# Shaping a minibinder against riboflavin kinase

Target, riboflavin kinase from Neoptera: MPLPHFAKGEVVQGFGRGSKELGCPTANLPMEAVNQLPDDLDTGVYYGFASVDGGEVYKMVMSIGWNPFYKNKTKSMEVHVLHEFDSDFYGKEIRIVILGYLRQEKNFNSLESLIDAIKDDINQAREKLDAANYISYKTNSYFCSS

Starting design, a minibinder of 76 residues: MSAREELREFMAETVEALSEIKDPEEFFEETIRILYGNSLEAFVHFARIIEKFGLNVKEADKLIKEVVRELIKEQQ

Predicted starting complex, target first:
């Protein structure tokens, strides 16, 4: 069974520049974490929980996709933590648990359709992660920095 | 920085990575496919630029596409 899947790594920059002024809105996991993904965990949009630098555990949405620079050779893991941080967290450790699948990858030809789809993903993730069998992962020992 | 300047800074690496594509229209389409795919980083960055500079979504879409075309021209 590919899920749940636990992963951790030092947050790296994605394929665009992160915001210098408002902190990092997303966290790309390093290749070490990507290489540990189950082979049968398909690309798409997922949901779960995340903790940055041993901090509070928040809901997250993540995308597993193909690296645009190494087409069909290397997956990527992009995590959007559903919390507003005061600063970026490049170089800090993120720990996640991937709990569920929302949808396959889509191509959008307008910014409006992209925004609508991602907002819907976030809304679904928030609702699904309130279920009792998922919420218990917030206290999982994987998020303890000991 | 202006919205245009922030967008150029954010998207430059993606455009540069696709610079082996010779046909400008194919180059543009592939760049948009990557930026408007399932990139959560792109989504969050674009949403923040919209909020910071008071754009509507249609203005932002137009500006992003204009900047992509500018960056493509610079690669060629």
């Amino acid at each position: 069974m590919p899920l749940p899947h636990f992963a951790k790594g030092e947050v790296v920059q994605g394929f665009g520049r992160g915001s210098k002024e408002l902190g990092c809105p997303t966290a790309n996991l390093p290749m070490e974490a990507v290489n540990q993904l189950p082979d049968d965990l398909d690309t798409g949009v997922y949901y779960g929980f995340a903790s940055v630098d041993g901090g509070e555990v928040y809901k997250m949405v993540m995308s597993i996709g193909w690296n645009p620079f190494y087409k069909n050779k290397t997956k990527s893991m992009e995590v959007h933590v559903l919390h507003e941080f005061d600063s970026d967290f490049y170089g800090k450790e993120i720990r996640i648990v991937i709990l569920g699948y929302l949808r396959q990858e889509k191509n959008f030809n307008s910014l409006e359709s992209l925004i609508d789809a991602i907002k819907d993903d976030i809304n679904q993730a928030r609702e699904k992660l309130d279920a009792a069998n998922y919420i218990s992962y917030k206290t999982n020992s994987y998020f303890c920095s000991s | 920085m202006s919205a245009r300047e922030e967008l150029r800074e954010f998207m430059a690496e993606t455009v540069e990575a696709l610079s082996e594509i010779k046909d400008p229209e194919e180059f543009f389409e592939e760049t948009i496919r990557i930026l408007y795919g399932n990139s959560l980083e792109a989504f969050v960055h674009f949403a923040r630029i919209i909020e910071k500079f008071g754009l509507n979504v249609k203005e932002a879409d137009k500006l992003i596409k204009e900047v992509v075309r500018e960056l493509i021209k610079e690669q060629q």

The site on the target centred on strands carrying Val61, Ser63, Glu78, His80 and Arg103. It also included a glycine-rich stretch from Gly14 to Thr26, a loop bearing Phe69, and a loop from Glu105 to Ser110 that led into a helix presenting the hydrophobic Leu111, Leu114, Ile115 and Ile118.

The binder had four helices, with the third reaching the strands. All structures and binding changes described here were predicted by computation, not measured. Each round mutated the parent, meaning the best design up to that point, and only an improvement replaced it.

## The centre of the site and its flanking loops

With Glu41→Ala, the binder was predicted to grip the target about as well as before. Glu41, on helix 3, had touched the target's Thr26 and sat near the like charge of Glu78. Alanine kept only the backbone hydrogen bond to Glu78, so relief from repulsion may have offset lost packing.

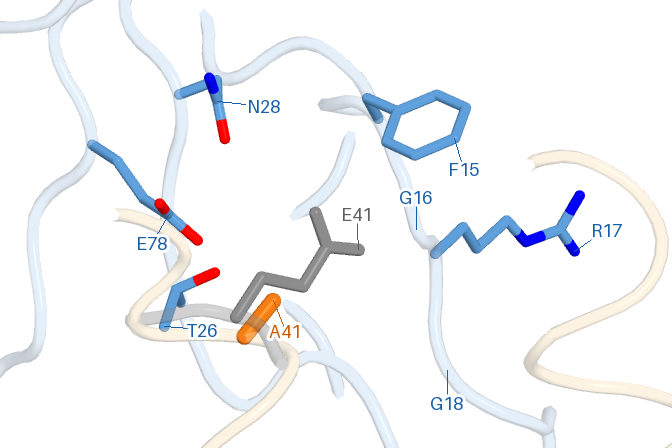
Glu41→Ala, with the old side chain gray, the new one orange and target residues, including Thr26 and Glu78, blue. Here and below, any dashes link polar atoms that lie close in one sampled model; the discussion ignores those that don't recur across predictions.

In round 2, the variant carrying Glu9→Tyr and Arg33→Lys was modelled to be about as good a binder as the parent. On helix 1, tyrosine lay along the target from Arg17 to Lys20, where glutamate had only grazed Arg17. On helix 2, lysine loosened the contact with the target's Asn107. Neither was kept.

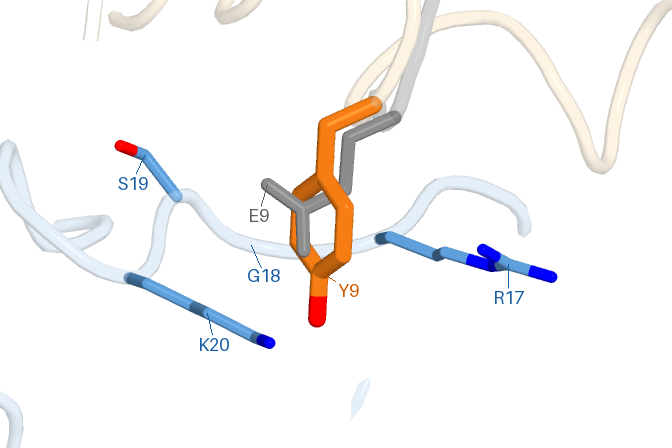
Glu9→Tyr beside target residues Arg17 to Lys20.

Applied to the same parent, Asn38→Asp was predicted to be neutral for binding. In the loop before helix 3, aspartate turned a hydrogen bond with the target's Arg103 into a salt bridge, but lost a backbone hydrogen bond to Ser63. The exchange was apparently an even one.

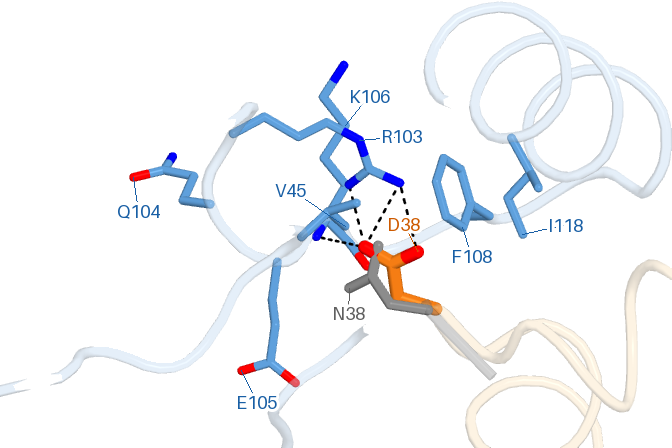
Asn38→Asp with the target's Arg103, Lys106 and Phe108.

Leu35→Lys was likely a severe setback. Leu35, on helix 2, had scarcely reached the target's Leu114, and the variant could not be placed reliably, so the contacts did not explain the result. Possibly the leucine supported the binder's own fold, which a charge would disturb.

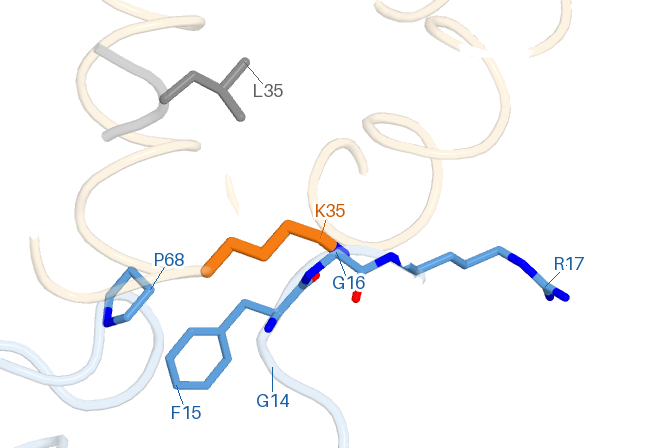
Leu35→Lys, laid onto the parent's pose, with the target's Phe15 and Pro68.

Introduced together, Asn38→Thr, Glu41→Ser and Val57→Ala were a neutral change for computed binding. Threonine gave up hydrogen bonds to the target's Ser63, Arg103 and Lys106, while serine kept the backbone bond to Glu78 without the repulsion. On helix 4, alanine no longer reached the target's Leu111 or Ile115. These losses were presumably minor or compensated, and the starting design remained the parent.

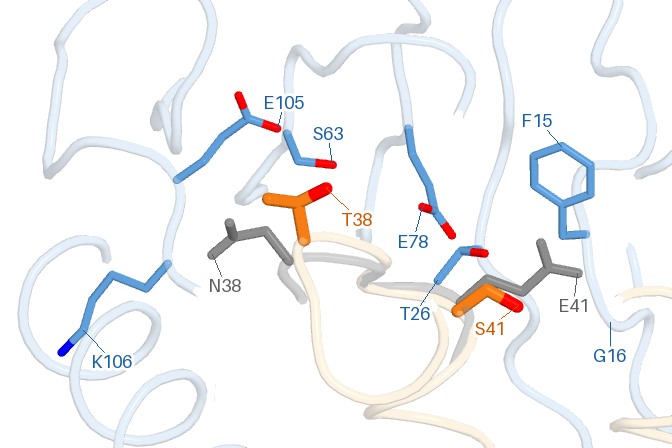
Glu41→Ser and Asn38→Thr with the target's Ser63, Glu78 and Glu105.

## Binder helices 1 and 3

With Ala47→Met, the binder was expected to grip the target better. Alanine on helix 3 had made no lasting contact, whereas methionine reached the target's Ile115. A longer, flexible, nonpolar side chain probably covered hydrophobic surface that a methyl group could not. This variant became the parent.

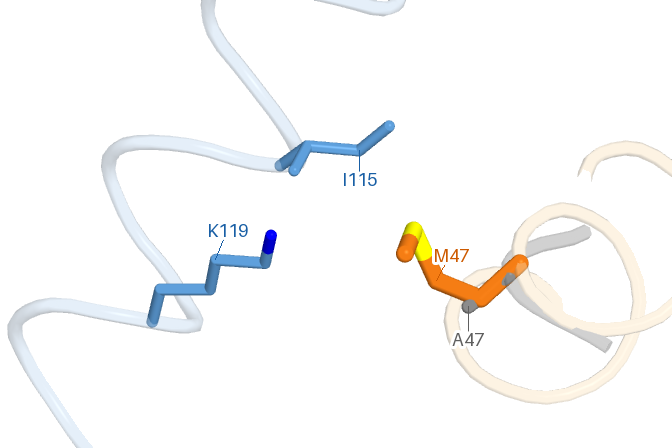
Ala47→Met with the target's Ile115 and Lys119.

In round 7, the variant with Glu6→Trp and Arg33→Asn roughly matched the parent in predicted binding. Tryptophan on helix 1 rested against the target's Glu21 and Leu22, while asparagine withdrew from Asn107. A gain at one edge may have balanced a loss at another, and both mutations were dropped.

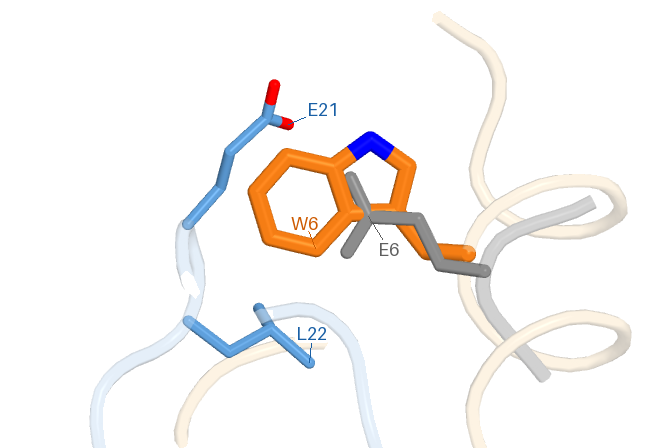
Glu6→Trp with the target's Glu21 and Leu22.

Applied jointly, Phe10→Gln, Glu41→Tyr and Met47→Trp were predicted to be detrimental to binding. Glutamine lost the ring's contact with the target's Gly16. Tyrosine touched the target's Gly18 but surrendered contact with Thr26 and the backbone bond to Glu78. Tryptophan retained the target's Ile115 and added Lys119. The losses suggested a cause, though no single mutation could be blamed.

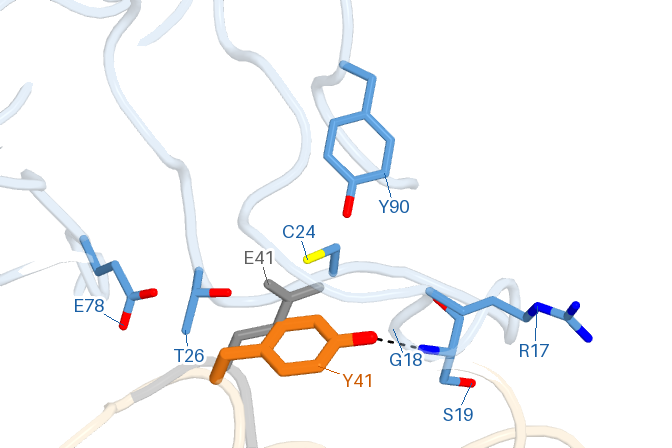
Glu41→Tyr with the target's Gly18, Thr26 and Glu78.

Glu9→Gln was likely a wash. Glutamate had no persistent partner in this parent, and glutamine merely brushed the target's Arg17 and Gly18. Removing so peripheral a charge seemed to matter little.

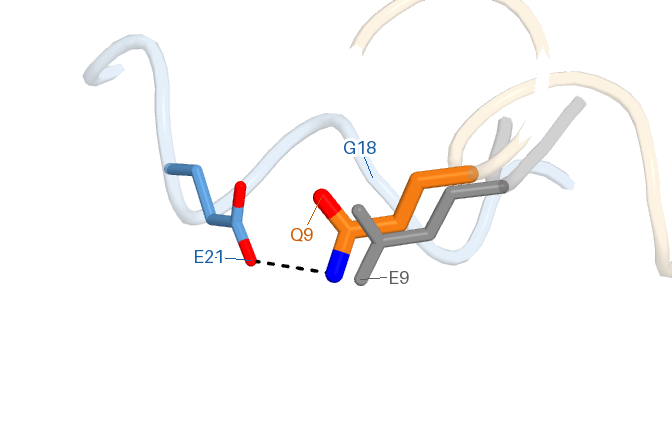
Glu9→Gln with the target's Gly18 and Glu21.

Introduced in round 10, Glu6→Leu and Ser39→Glu improved predicted binding. Leucine settled against the target's Leu22. At the start of helix 3, serine had touched the target's Phe15; glutamate instead formed a salt bridge with Arg103, hydrogen-bonded to the Lys106 backbone and met Phe108, although it also approached the like charge of Asp121. Either the hydrophobic pairing or the polar bonds could have supplied the gain. Both mutations entered the parent.

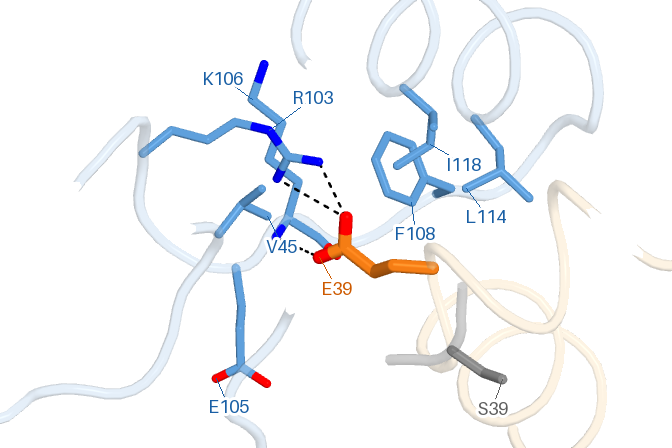
Ser39→Glu with the target's Arg103, Lys106 and Phe108.

## The target's Phe108 to Leu114 segment

With Asp61→Phe, the modelled grip on the target was far worse. Asp61, on helix 4, had hydrogen-bonded to the backbone of the target's Leu111, at the start of a helix, where free amide groups suit a carboxylate. Phenylalanine still touched Leu111 but could not make that bond. The binder's Lys65 also lost its bond to the target's Asn109 backbone, which probably compounded the damage.

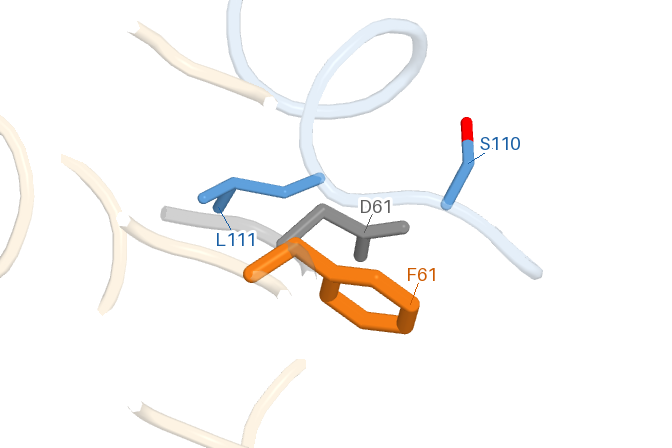
Asp61→Phe with the target's Ser110 and Leu111.

The variant combining Glu9→Phe and Tyr36→Glu was computed to be a much worse binder than the parent. Tyr36, on helix 2, had lain across the target from Phe108 to Leu111 and against Leu114; glutamate only skimmed this surface. Phenylalanine forfeited a hydrogen bond that Glu9 made to the target's Ser19 in this parent. Losing the tyrosine ring was the likelier cause, but this round did not isolate it.

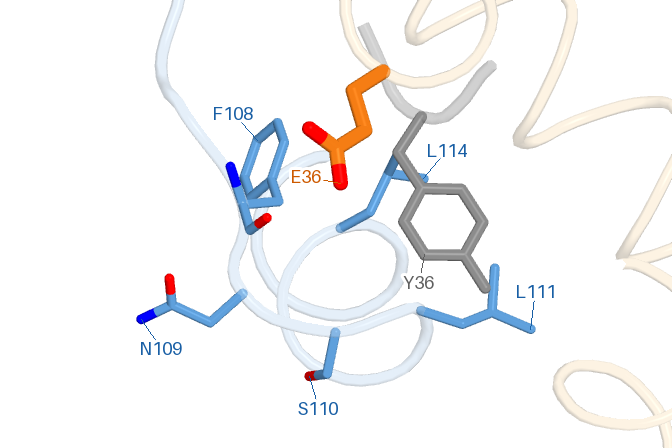
Tyr36→Glu with the target's Phe108, Leu111 and Leu114.

Applied as a pair, Tyr36→Val and Glu39→Arg were predicted to weaken binding. Of the tyrosine's partners on the target, valine retained only Leu114. Arginine, unable to pair with the target's positive Arg103, lost that bridge and the Lys106 bond and lay against Phe15. Both mutations plausibly contributed, and the parent stood.

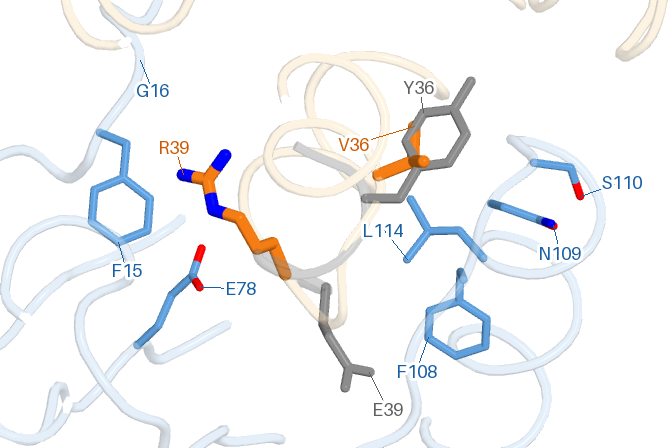
Glu39→Arg and Tyr36→Val with the target's Phe15, Phe108 and Leu114.

## Helix 3 against the target's strands

Leu40→Arg was likely a setback. Leucine had nestled among the target's Val61, Met62, Ser63, Glu78 and Ile118. Arginine gained a hydrogen bond to Ser63 and a salt bridge to Asp121, but lost the nonpolar contacts and came near the target's Arg103. The new bonds apparently did not repay the cost of placing a charge in this pocket.

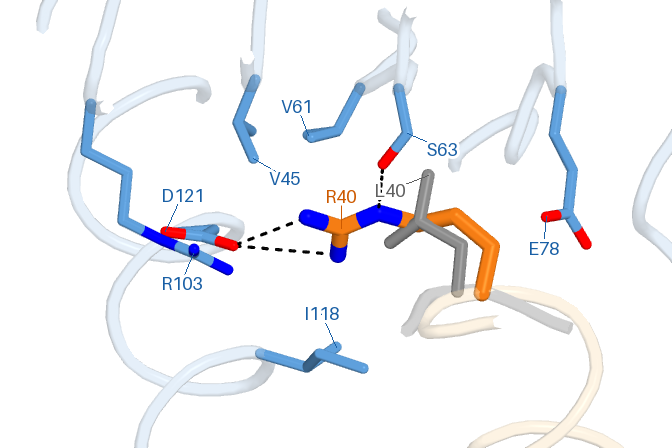
Leu40→Arg with the target's Ser63, Arg103 and Asp121.

Introduced together, Phe10→Val, Leu40→Ile and Arg48→Glu were neutral for modelled binding. Isoleucine preserved contact with the target's Met62, Ser63 and Ile118, suggesting that the pocket accepted a similar aliphatic residue. Valine hardly reached the target's Gly16, while glutamate stayed against Leu22 and added a hydrogen bond to the Gly23 backbone. None was carried forward.

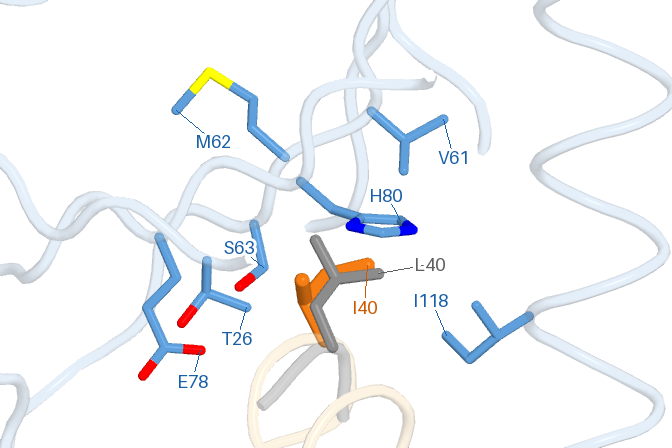
Leu40→Ile with the target's Met62, Ser63, His80 and Ile118.

With Ala42→Ser, the predicted grip stayed about the same. Both small side chains made only glancing contact with the target's Leu114. The neighbouring Glu41 gained a hydrogen bond to the target's Phe15 backbone, without evident benefit.

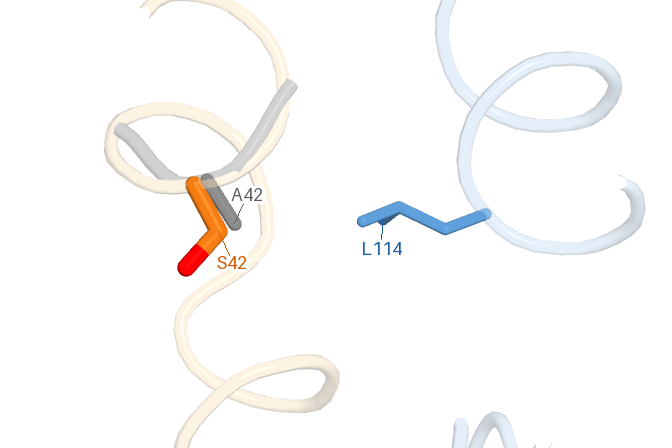
Ala42→Ser with the target's Leu114.

In round 17, the variant with Thr14→Ile, Glu41→Arg and Phe43→Tyr was predicted to be a better binder than the parent, and replaced it. Arginine kept the backbone bond to the target's Glu78 and removed the repulsion there. It also hydrogen-bonded to the target's Thr26 and the backbones of Phe15 and Gly16, as suits a long side chain rich in donors.

On helix 1, isoleucine firmed up a faint contact with the target's Phe15. Tyrosine kept the same target partners as phenylalanine: Ile115, Ile118, Lys119 and Ile122. Arginine changed the contacts most, but its share of the gain was not tested separately.

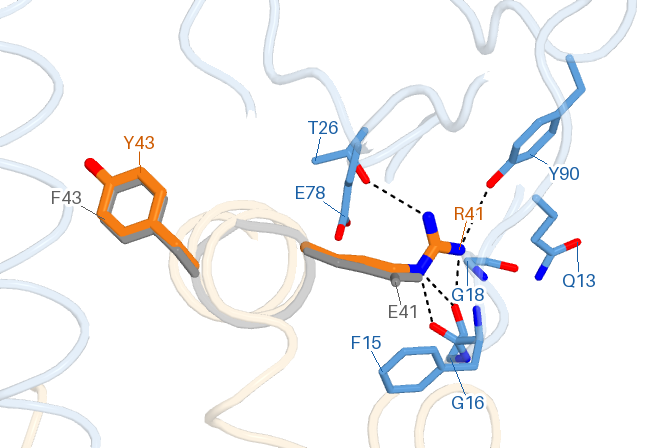
Glu41→Arg and Phe43→Tyr with the target's Phe15, Gly16, Thr26 and Glu78.

## Around the target's Leu111

Applied alone to the new parent, Tyr36→Val was predicted to be highly detrimental to binding. Valine again touched only the target's Leu114, and the binder's Lys65 again lost its bond to Asn109. Hydrophobic character alone thus seemed insufficient; the position probably needed the reach and breadth of the ring.

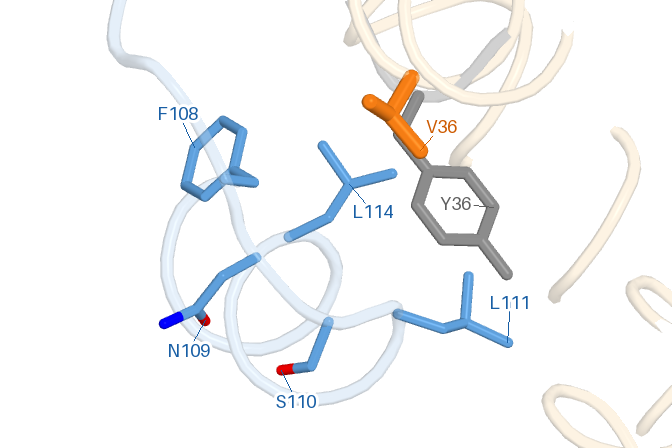
Tyr36→Val with target residues Phe108 to Leu111 and Leu114.

Asp61→Met was likely a setback for binding. Like phenylalanine, methionine touched the target's Leu111 without bonding to its backbone, and the link from the binder's Lys65 to the target's Asn109 disappeared. That a flexible chain also fared poorly pointed to the missing carboxylate, beyond any problem of bulk.

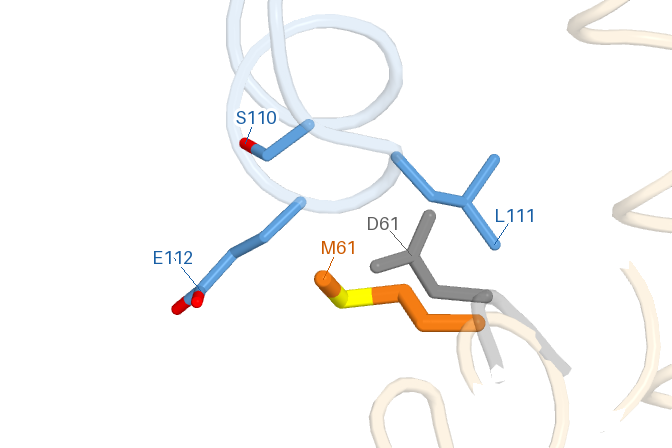
Asp61→Met with the target's Ser110, Leu111 and Glu112.

## The whole interface

The best design came from round 17 and was predicted to bind far better than the start, with a confidently modelled interface. It carried Glu6→Leu, Thr14→Ile, Ser39→Glu, Glu41→Arg, Phe43→Tyr and Ala47→Met.

Final sequence: MSARELLREFMAEIVEALSEIKDPEEFFEETIRILYGNELRAYVHFMRIIEKFGLNVKEADKLIKEVVRELIKEQQ

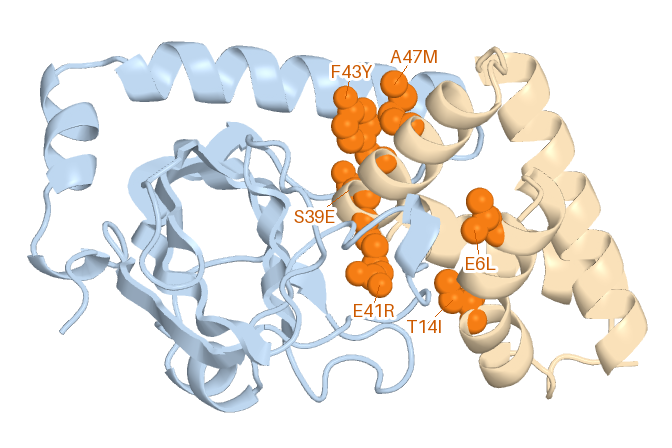
The final complex, with the target pale blue, the binder pale orange and side chains that differ from the start as orange spheres.

The predictions favored a binder that covered the target's hydrophobic surfaces with a broad aromatic ring at position 36, an aliphatic residue at 40 and a long nonpolar chain at 47. They also favored aspartate at 61, bonded to the backbone at the start of the target's helix. With less certainty, because each arrived with other mutations, they favored glutamate at 39 facing the target's Arg103, arginine at 41 between Glu78 and the glycine-rich loop, and aliphatic residues at 6 and 14 against Leu22 and Phe15.

They argued against shrinking the binder's Tyr36, making Asp61 hydrophobic, or placing a positive charge at 35 or 40, and possibly at 39. Conservative changes at binder positions 9, 38 and 42 made little predicted difference.